# An antibody Fv against a Bacillus MaoC-like protein

A phenylalanine sits on a loop of the target, a MaoC-like domain-containing protein from Bacillus, flanked by an aspartate and an asparagine. The starting antibody Fv covers this loop and its surroundings. All structures and binding changes here are computed predictions rather than experimental observations.

Target sequence: MKTIEFIISEADIEAFAHVSGDFNPVHLDQEYAKVHGFPNRISHGLLTMGKVWSVLSSHFLKPNDLPYSYEMKFIAPVFVGDTVTLSINHVGDKWTIKGVCAKKPIINATILIKQ

Starting Fv: VH: QVQLVQSGAEVKKPGSSVKVSCKASGGNLKYLKLGWVRQAPGQGLEWVGSVTIKYGHANYARKFQGRVTITADKSSNIAYMELTSLRFEDTAVYYCARPEHGYDPETGLSYVYFSGVWGQGTTVTVSS VL: QSALTQPPSASGSPGQSVTISCTGTYNDIGRYGYVSWYQQHAGKVPKLMIFEVSKRPSGVPDRFSGSKSGNTASLTVSGLQAEDEADYYCSSPAGGPNTLVFGGGTKLTVL

Numbering is sequential along each chain. Antibody residues are marked heavy or light; all others are the target's.

## Heavy L109Y

Can tyrosine replace heavy Leu109 in CDR-H3? The result is a predicted loss. Leucine rests against helical Leu46, whereas the variant has no reliable pose. The larger, polar-tipped ring may fit poorly there.

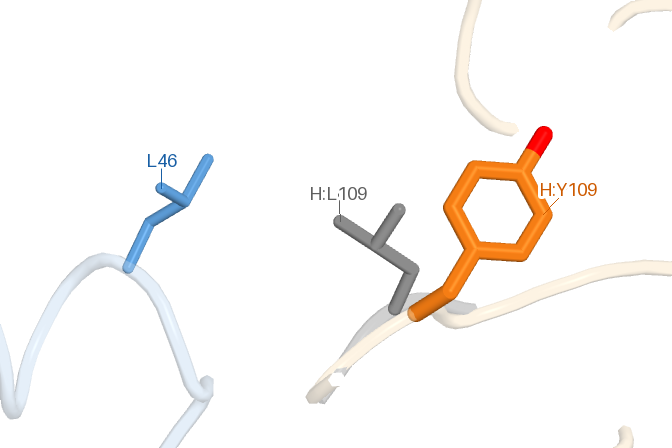
Heavy L109Y near Leu46, with the old side chain gray, the new one orange and target residues blue. Each close-up shows one of several predicted models, with close polar atoms joined by dashes; the discussion ignores those that don't recur across predictions.

## Heavy G108S/S110Y

What happens when two small CDR-H3 residues grow? The predicted loss is large. Heavy Gly108 forms a backbone-to-backbone hydrogen bond with Gly45, and heavy Ser110 hydrogen-bonds to Asp22, Asn24 and His27. The variant cannot be placed confidently; either mutation could crowd these close contacts.

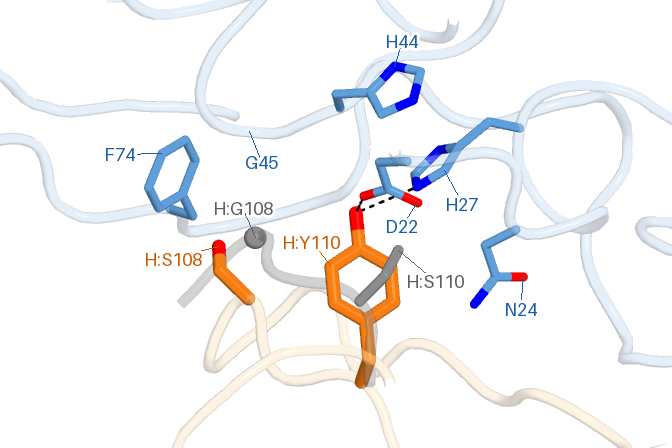
Heavy G108S/S110Y with Asp22, Asn24, His27 and Gly45.

## Heavy Y31K/Y55M/T107G

How do lysine, methionine and glycine fare together? They bring a large predicted loss. Heavy Tyr31 in CDR-H1 lies against Pro25, Leu28 and Asp29, heavy Tyr55 in CDR-H2 meets His18 and Phe23, and heavy Thr107 grazes Phe74. The new pose is uncertain, but removing two broad rings plausibly costs packing.

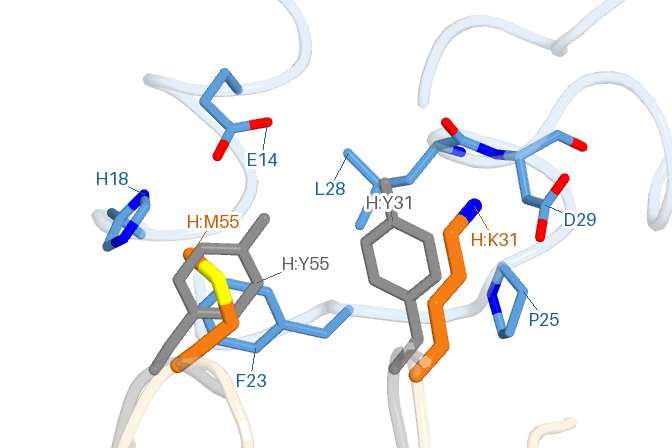
Heavy Y31K/Y55M, laid onto the earlier design's pose, with His18, Phe23, Pro25, Leu28 and Asp29.

## Heavy P105L

What does leucine do in place of this CDR-H3 proline? It gives a large predicted gain and becomes the current lead. Heavy Pro105 only brushes Phe74, while leucine reaches Phe38 and Pro77, nonpolar partners suited to its branched side chain. Heavy Tyr103 also gains hydrogen bonds to the backbone of Ser43 and Gly45, suggesting that the loop settles differently.

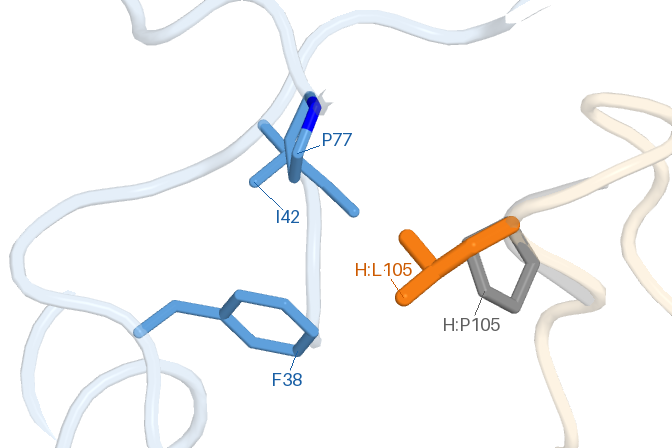
Heavy P105L with Phe38, Ile42 and Pro77.

## Heavy T52K/Y55H

Do lysine and histidine suit CDR-H2? A large loss is predicted. Both still touch Phe23, but heavy His55 lacks the tyrosine's His18 contact and its hydrogen bond to Glu14. Heavy His57 also leaves Gly21 and Phe23. The shorter ring, the longer lysine or both may unsettle this loop.

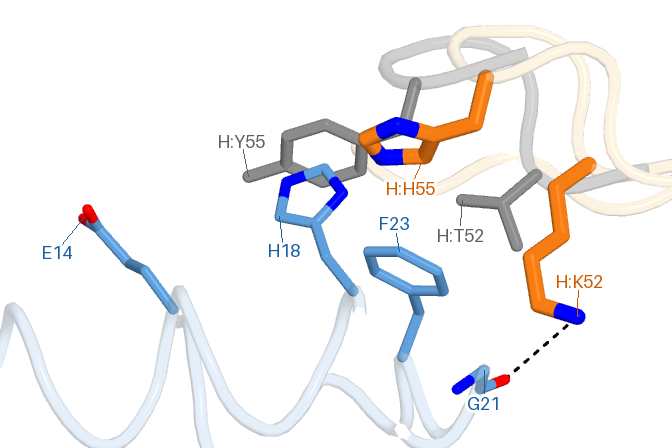
Heavy T52K/Y55H with Glu14, His18, Gly21 and Phe23.

## Heavy T107D/G108F

And aspartate and phenylalanine beside Phe74 and Gly45? The pair produces a large predicted loss, with no dependable pose. A ring could obstruct the close backbone approach that heavy Gly108 makes to Gly45, although the new charge could also be responsible.

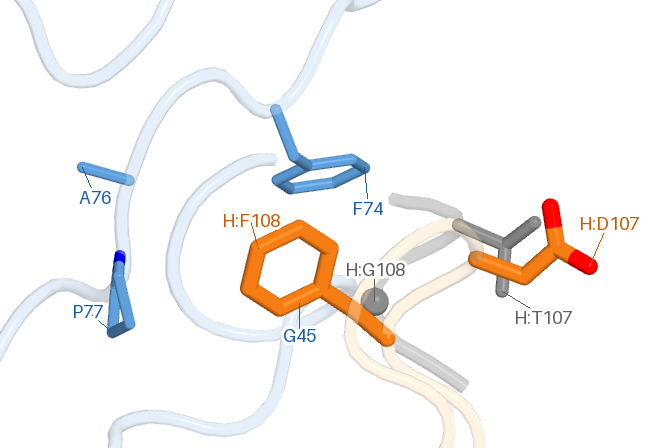
Heavy T107D/G108F with Gly45, Phe74, Ala76 and Pro77.

## Heavy H101Y/L105I/T107W

What follows from these three CDR-H3 mutations? A predicted gain makes this variant the current lead. Heavy Tyr101 adds Phe23 to the histidine's contacts with Asn24 and Pro25, and heavy Ile105 adds Ala76 to Phe38 and Pro77. Heavy Trp107, like threonine, hardly meets Phe74. Elsewhere, heavy Lys30 gains a salt bridge with Asp29, while heavy Tyr55 loses its Glu14 bond. Broader packing may help, but no single mutation can be credited.

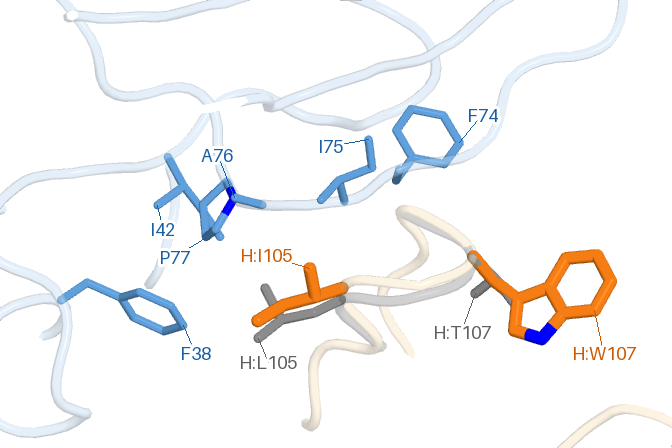
Heavy L105I/T107W with Phe38, Phe74, Ala76 and Pro77.

## Heavy W107L

Does swapping that tryptophan for leucine matter? Predicted binding is essentially unchanged, so the current lead stays. Both residues only skim Phe74, which suggests that the large ring contributes little.

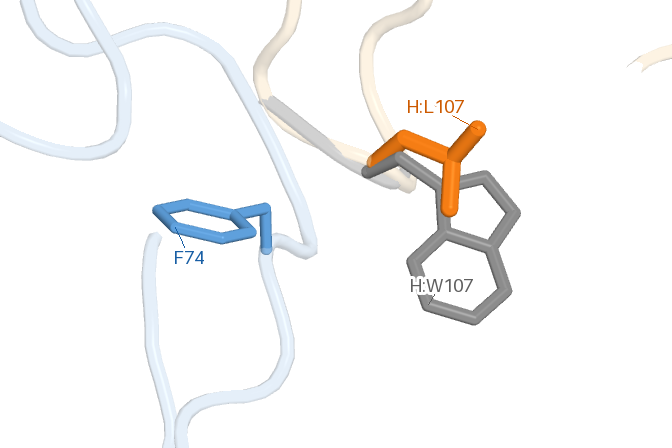
Heavy W107L beside Phe74.

## Heavy P99K/W107L

What if lysine at heavy position 99 accompanies the same swap? This is a predicted gain, and both mutations enter the current lead. Since W107L alone is neutral, P99K is the likely source. Contacts do not explain it: neither proline nor lysine steadily touches the target, and heavy Leu107 remains marginal. An effect on CDR-H3 shape is possible.

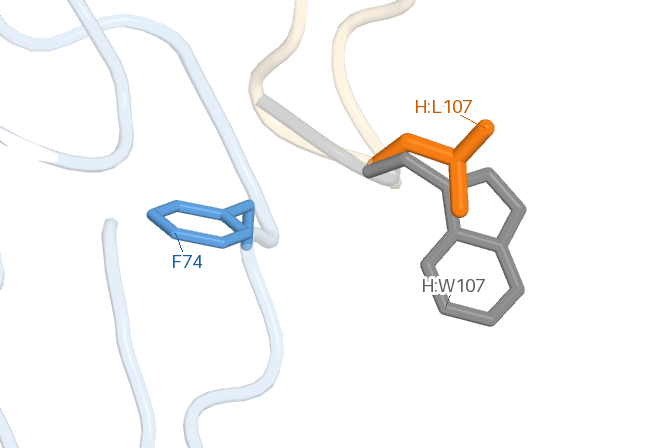
Heavy W107L, from the P99K/W107L variant, beside Phe74.

## Heavy Y31T/Y55F/S110N

How does the interface take a mutation in each heavy loop? It suffers a large predicted loss. Heavy Thr31 keeps only Pro25, giving up Leu28 and the tyrosine's hydrogen bond to Asp29. Heavy Phe55 retains Phe23 and Leu28 but loses His18. Heavy Asn110 preserves the serine's three hydrogen-bond partners, so the tyrosine replacements are natural suspects, though asparagine's bulk may also count.

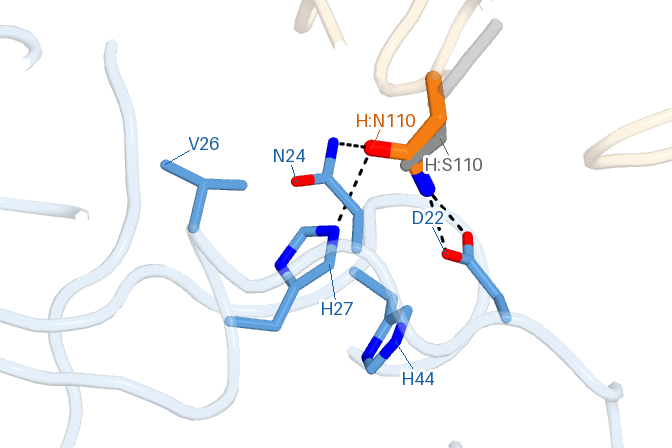
Heavy S110N with Asp22, Asn24 and His27.

## Heavy H57Y

Is tyrosine any different from histidine at this CDR-H2 position? The prediction is about level, and the current lead keeps heavy His57. Either ring lies against Gly21 and Phe23, so the extra size apparently adds little.

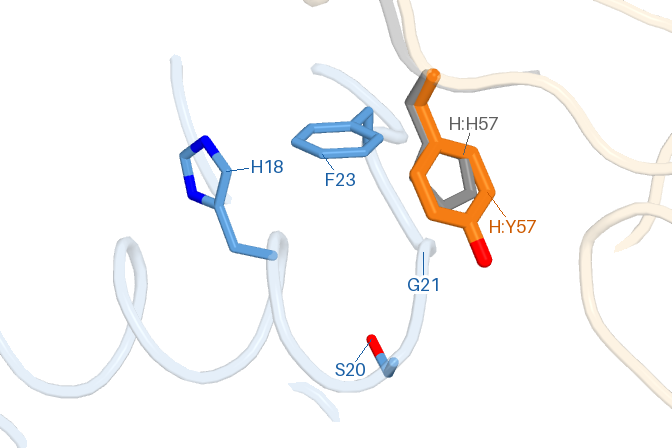
Heavy H57Y with Gly21 and Phe23.

## Heavy I105Y/S110Q

What do tyrosine and glutamine bring to CDR-H3? Together they cause a large predicted loss. Heavy Tyr105 holds Phe38 but loses Ala76 and Pro77. Heavy Gln110 touches Asp22 and Asn24 without the serine's hydrogen bonds, perhaps because it is too long. Heavy Tyr55 also parts from Leu28, and light Asn98 loses its bond to the Gly21 backbone.

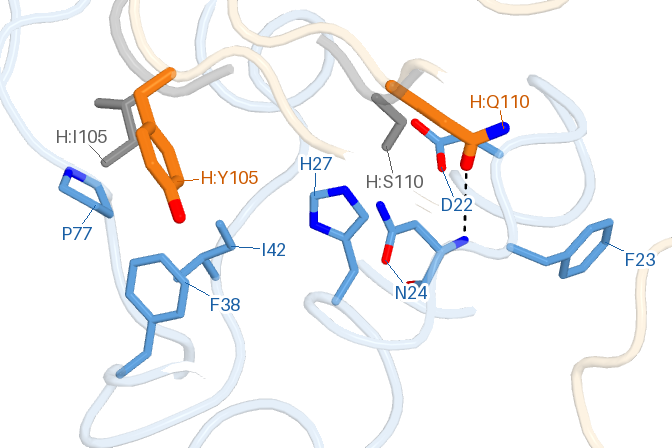
Heavy I105Y/S110Q with Asp22, Asn24, His27, Phe38 and Pro77.

## Heavy Y55L/I105R

Can leucine and arginine take over these two contacts? The model predicts a loss. Heavy Leu55 keeps Phe23 but misses His18 and Leu28, while heavy Arg105 keeps only Phe38. Leucine probably lacks the ring's reach, and a charged tip seems ill suited to the nonpolar Ala76 and Pro77.

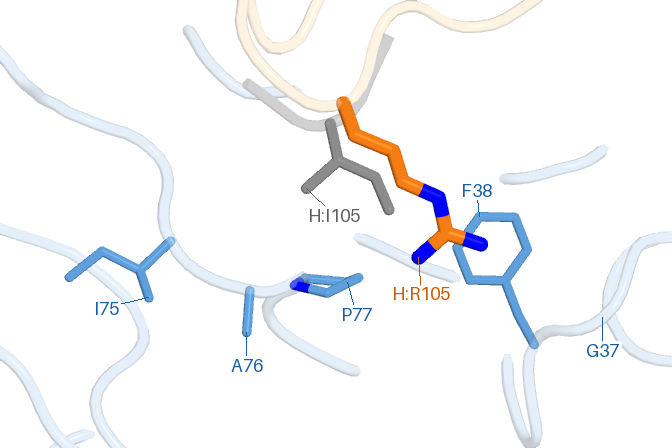
Heavy I105R with Phe38, Ala76 and Pro77.

## Heavy S110E/light N98D

How are two acidic side chains received? The outcome is a large predicted loss. Heavy Glu110 still hydrogen-bonds to Asn24 and His27, but sits close to the negative Asp22, where repulsion is likely. In CDR-L3, light Asp98 lacks asparagine's amide donor and loses the Gly21 backbone bond. Heavy Tyr103 also slips off Val26.

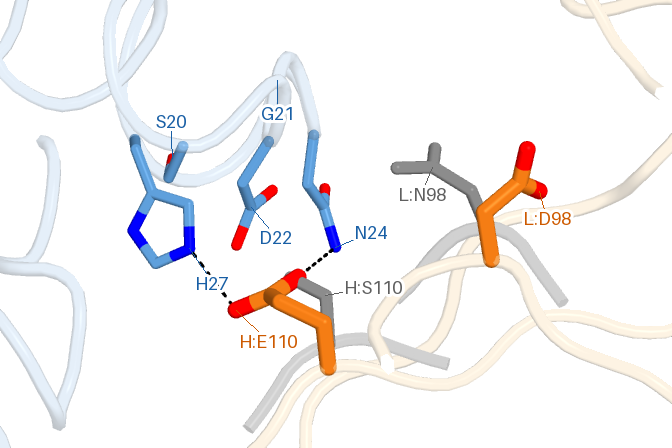
Heavy S110E/light N98D with Gly21, Asp22, Asn24 and His27.

## Heavy Y101F/I105W/L107T

What about phenylalanine, tryptophan and threonine along CDR-H3? They yield a large predicted loss. Heavy Phe101 keeps the tyrosine's partners, heavy Trp105 adds Ile75 to those of isoleucine, and heavy Thr107 still grazes Phe74. Only the contact between heavy Tyr55 and Leu28 disappears, which hardly explains the result. Tryptophan's bulk or the missing hydroxyl may matter.

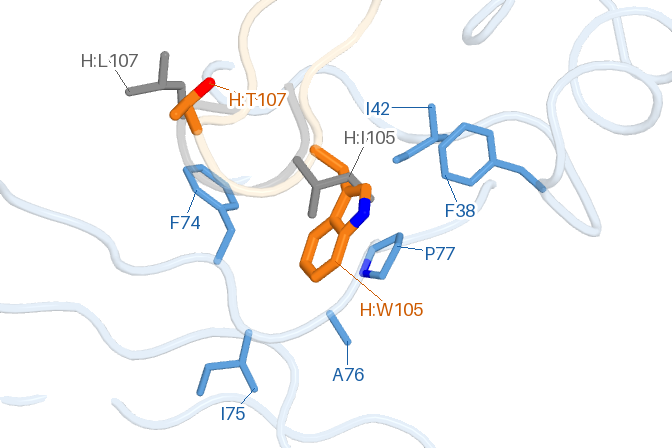
Heavy Y101F/I105W/L107T near Phe38, Phe74, Ile75, Ala76 and Pro77, with positions 105 and 107 shown.

## The final design

The best design carries heavy P99K/H101Y/P105I/T107L. It shows a large predicted gain over the start, with a confidently modelled interface.

Final Fv: VH: QVQLVQSGAEVKKPGSSVKVSCKASGGNLKYLKLGWVRQAPGQGLEWVGSVTIKYGHANYARKFQGRVTITADKSSNIAYMELTSLRFEDTAVYYCARKEYGYDIELGLSYVYFSGVWGQGTTVTVSS VL: QSALTQPPSASGSPGQSVTISCTGTYNDIGRYGYVSWYQQHAGKVPKLMIFEVSKRPSGVPDRFSGSKSGNTASLTVSGLQAEDEADYYCSSPAGGPNTLVFGGGTKLTVL

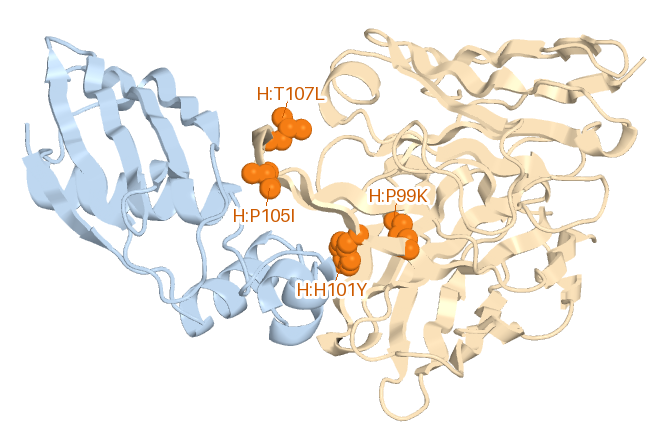
The final complex, with the target pale blue, the binder pale orange and side chains that differ from the start as orange spheres.

## What this target wants

The predictions favor a branched aliphatic residue at heavy 105, against Phe38, Ala76 and Pro77. They favor tyrosines at heavy 31, 55 and 101 around Phe23, Pro25 and Leu28, with histidine or tyrosine at heavy 57. Small residues appear to suit the close polar contacts: heavy Ser110 at Asp22, Asn24 and His27, and heavy Gly108 at Gly45.

Heavy Tyr103 spans Val26, His27 and Ile42 and, like heavy Lys30 and Gly102 and light Pro97, contributes contacts that no mutation tests directly. Light Asn98 bonds to Gly21. Lysine is preferred to proline at heavy 99 for unclear reasons, while heavy 107 accepts tryptophan or leucine.

The predictions disfavor tyrosine at heavy 109. They also caution against acids near Asp22 and Gly21, larger residues at heavy 108 or 110, aromatics or arginine at heavy 105, and replacing heavy Tyr31 or Tyr55, though these warnings all come from combined mutations.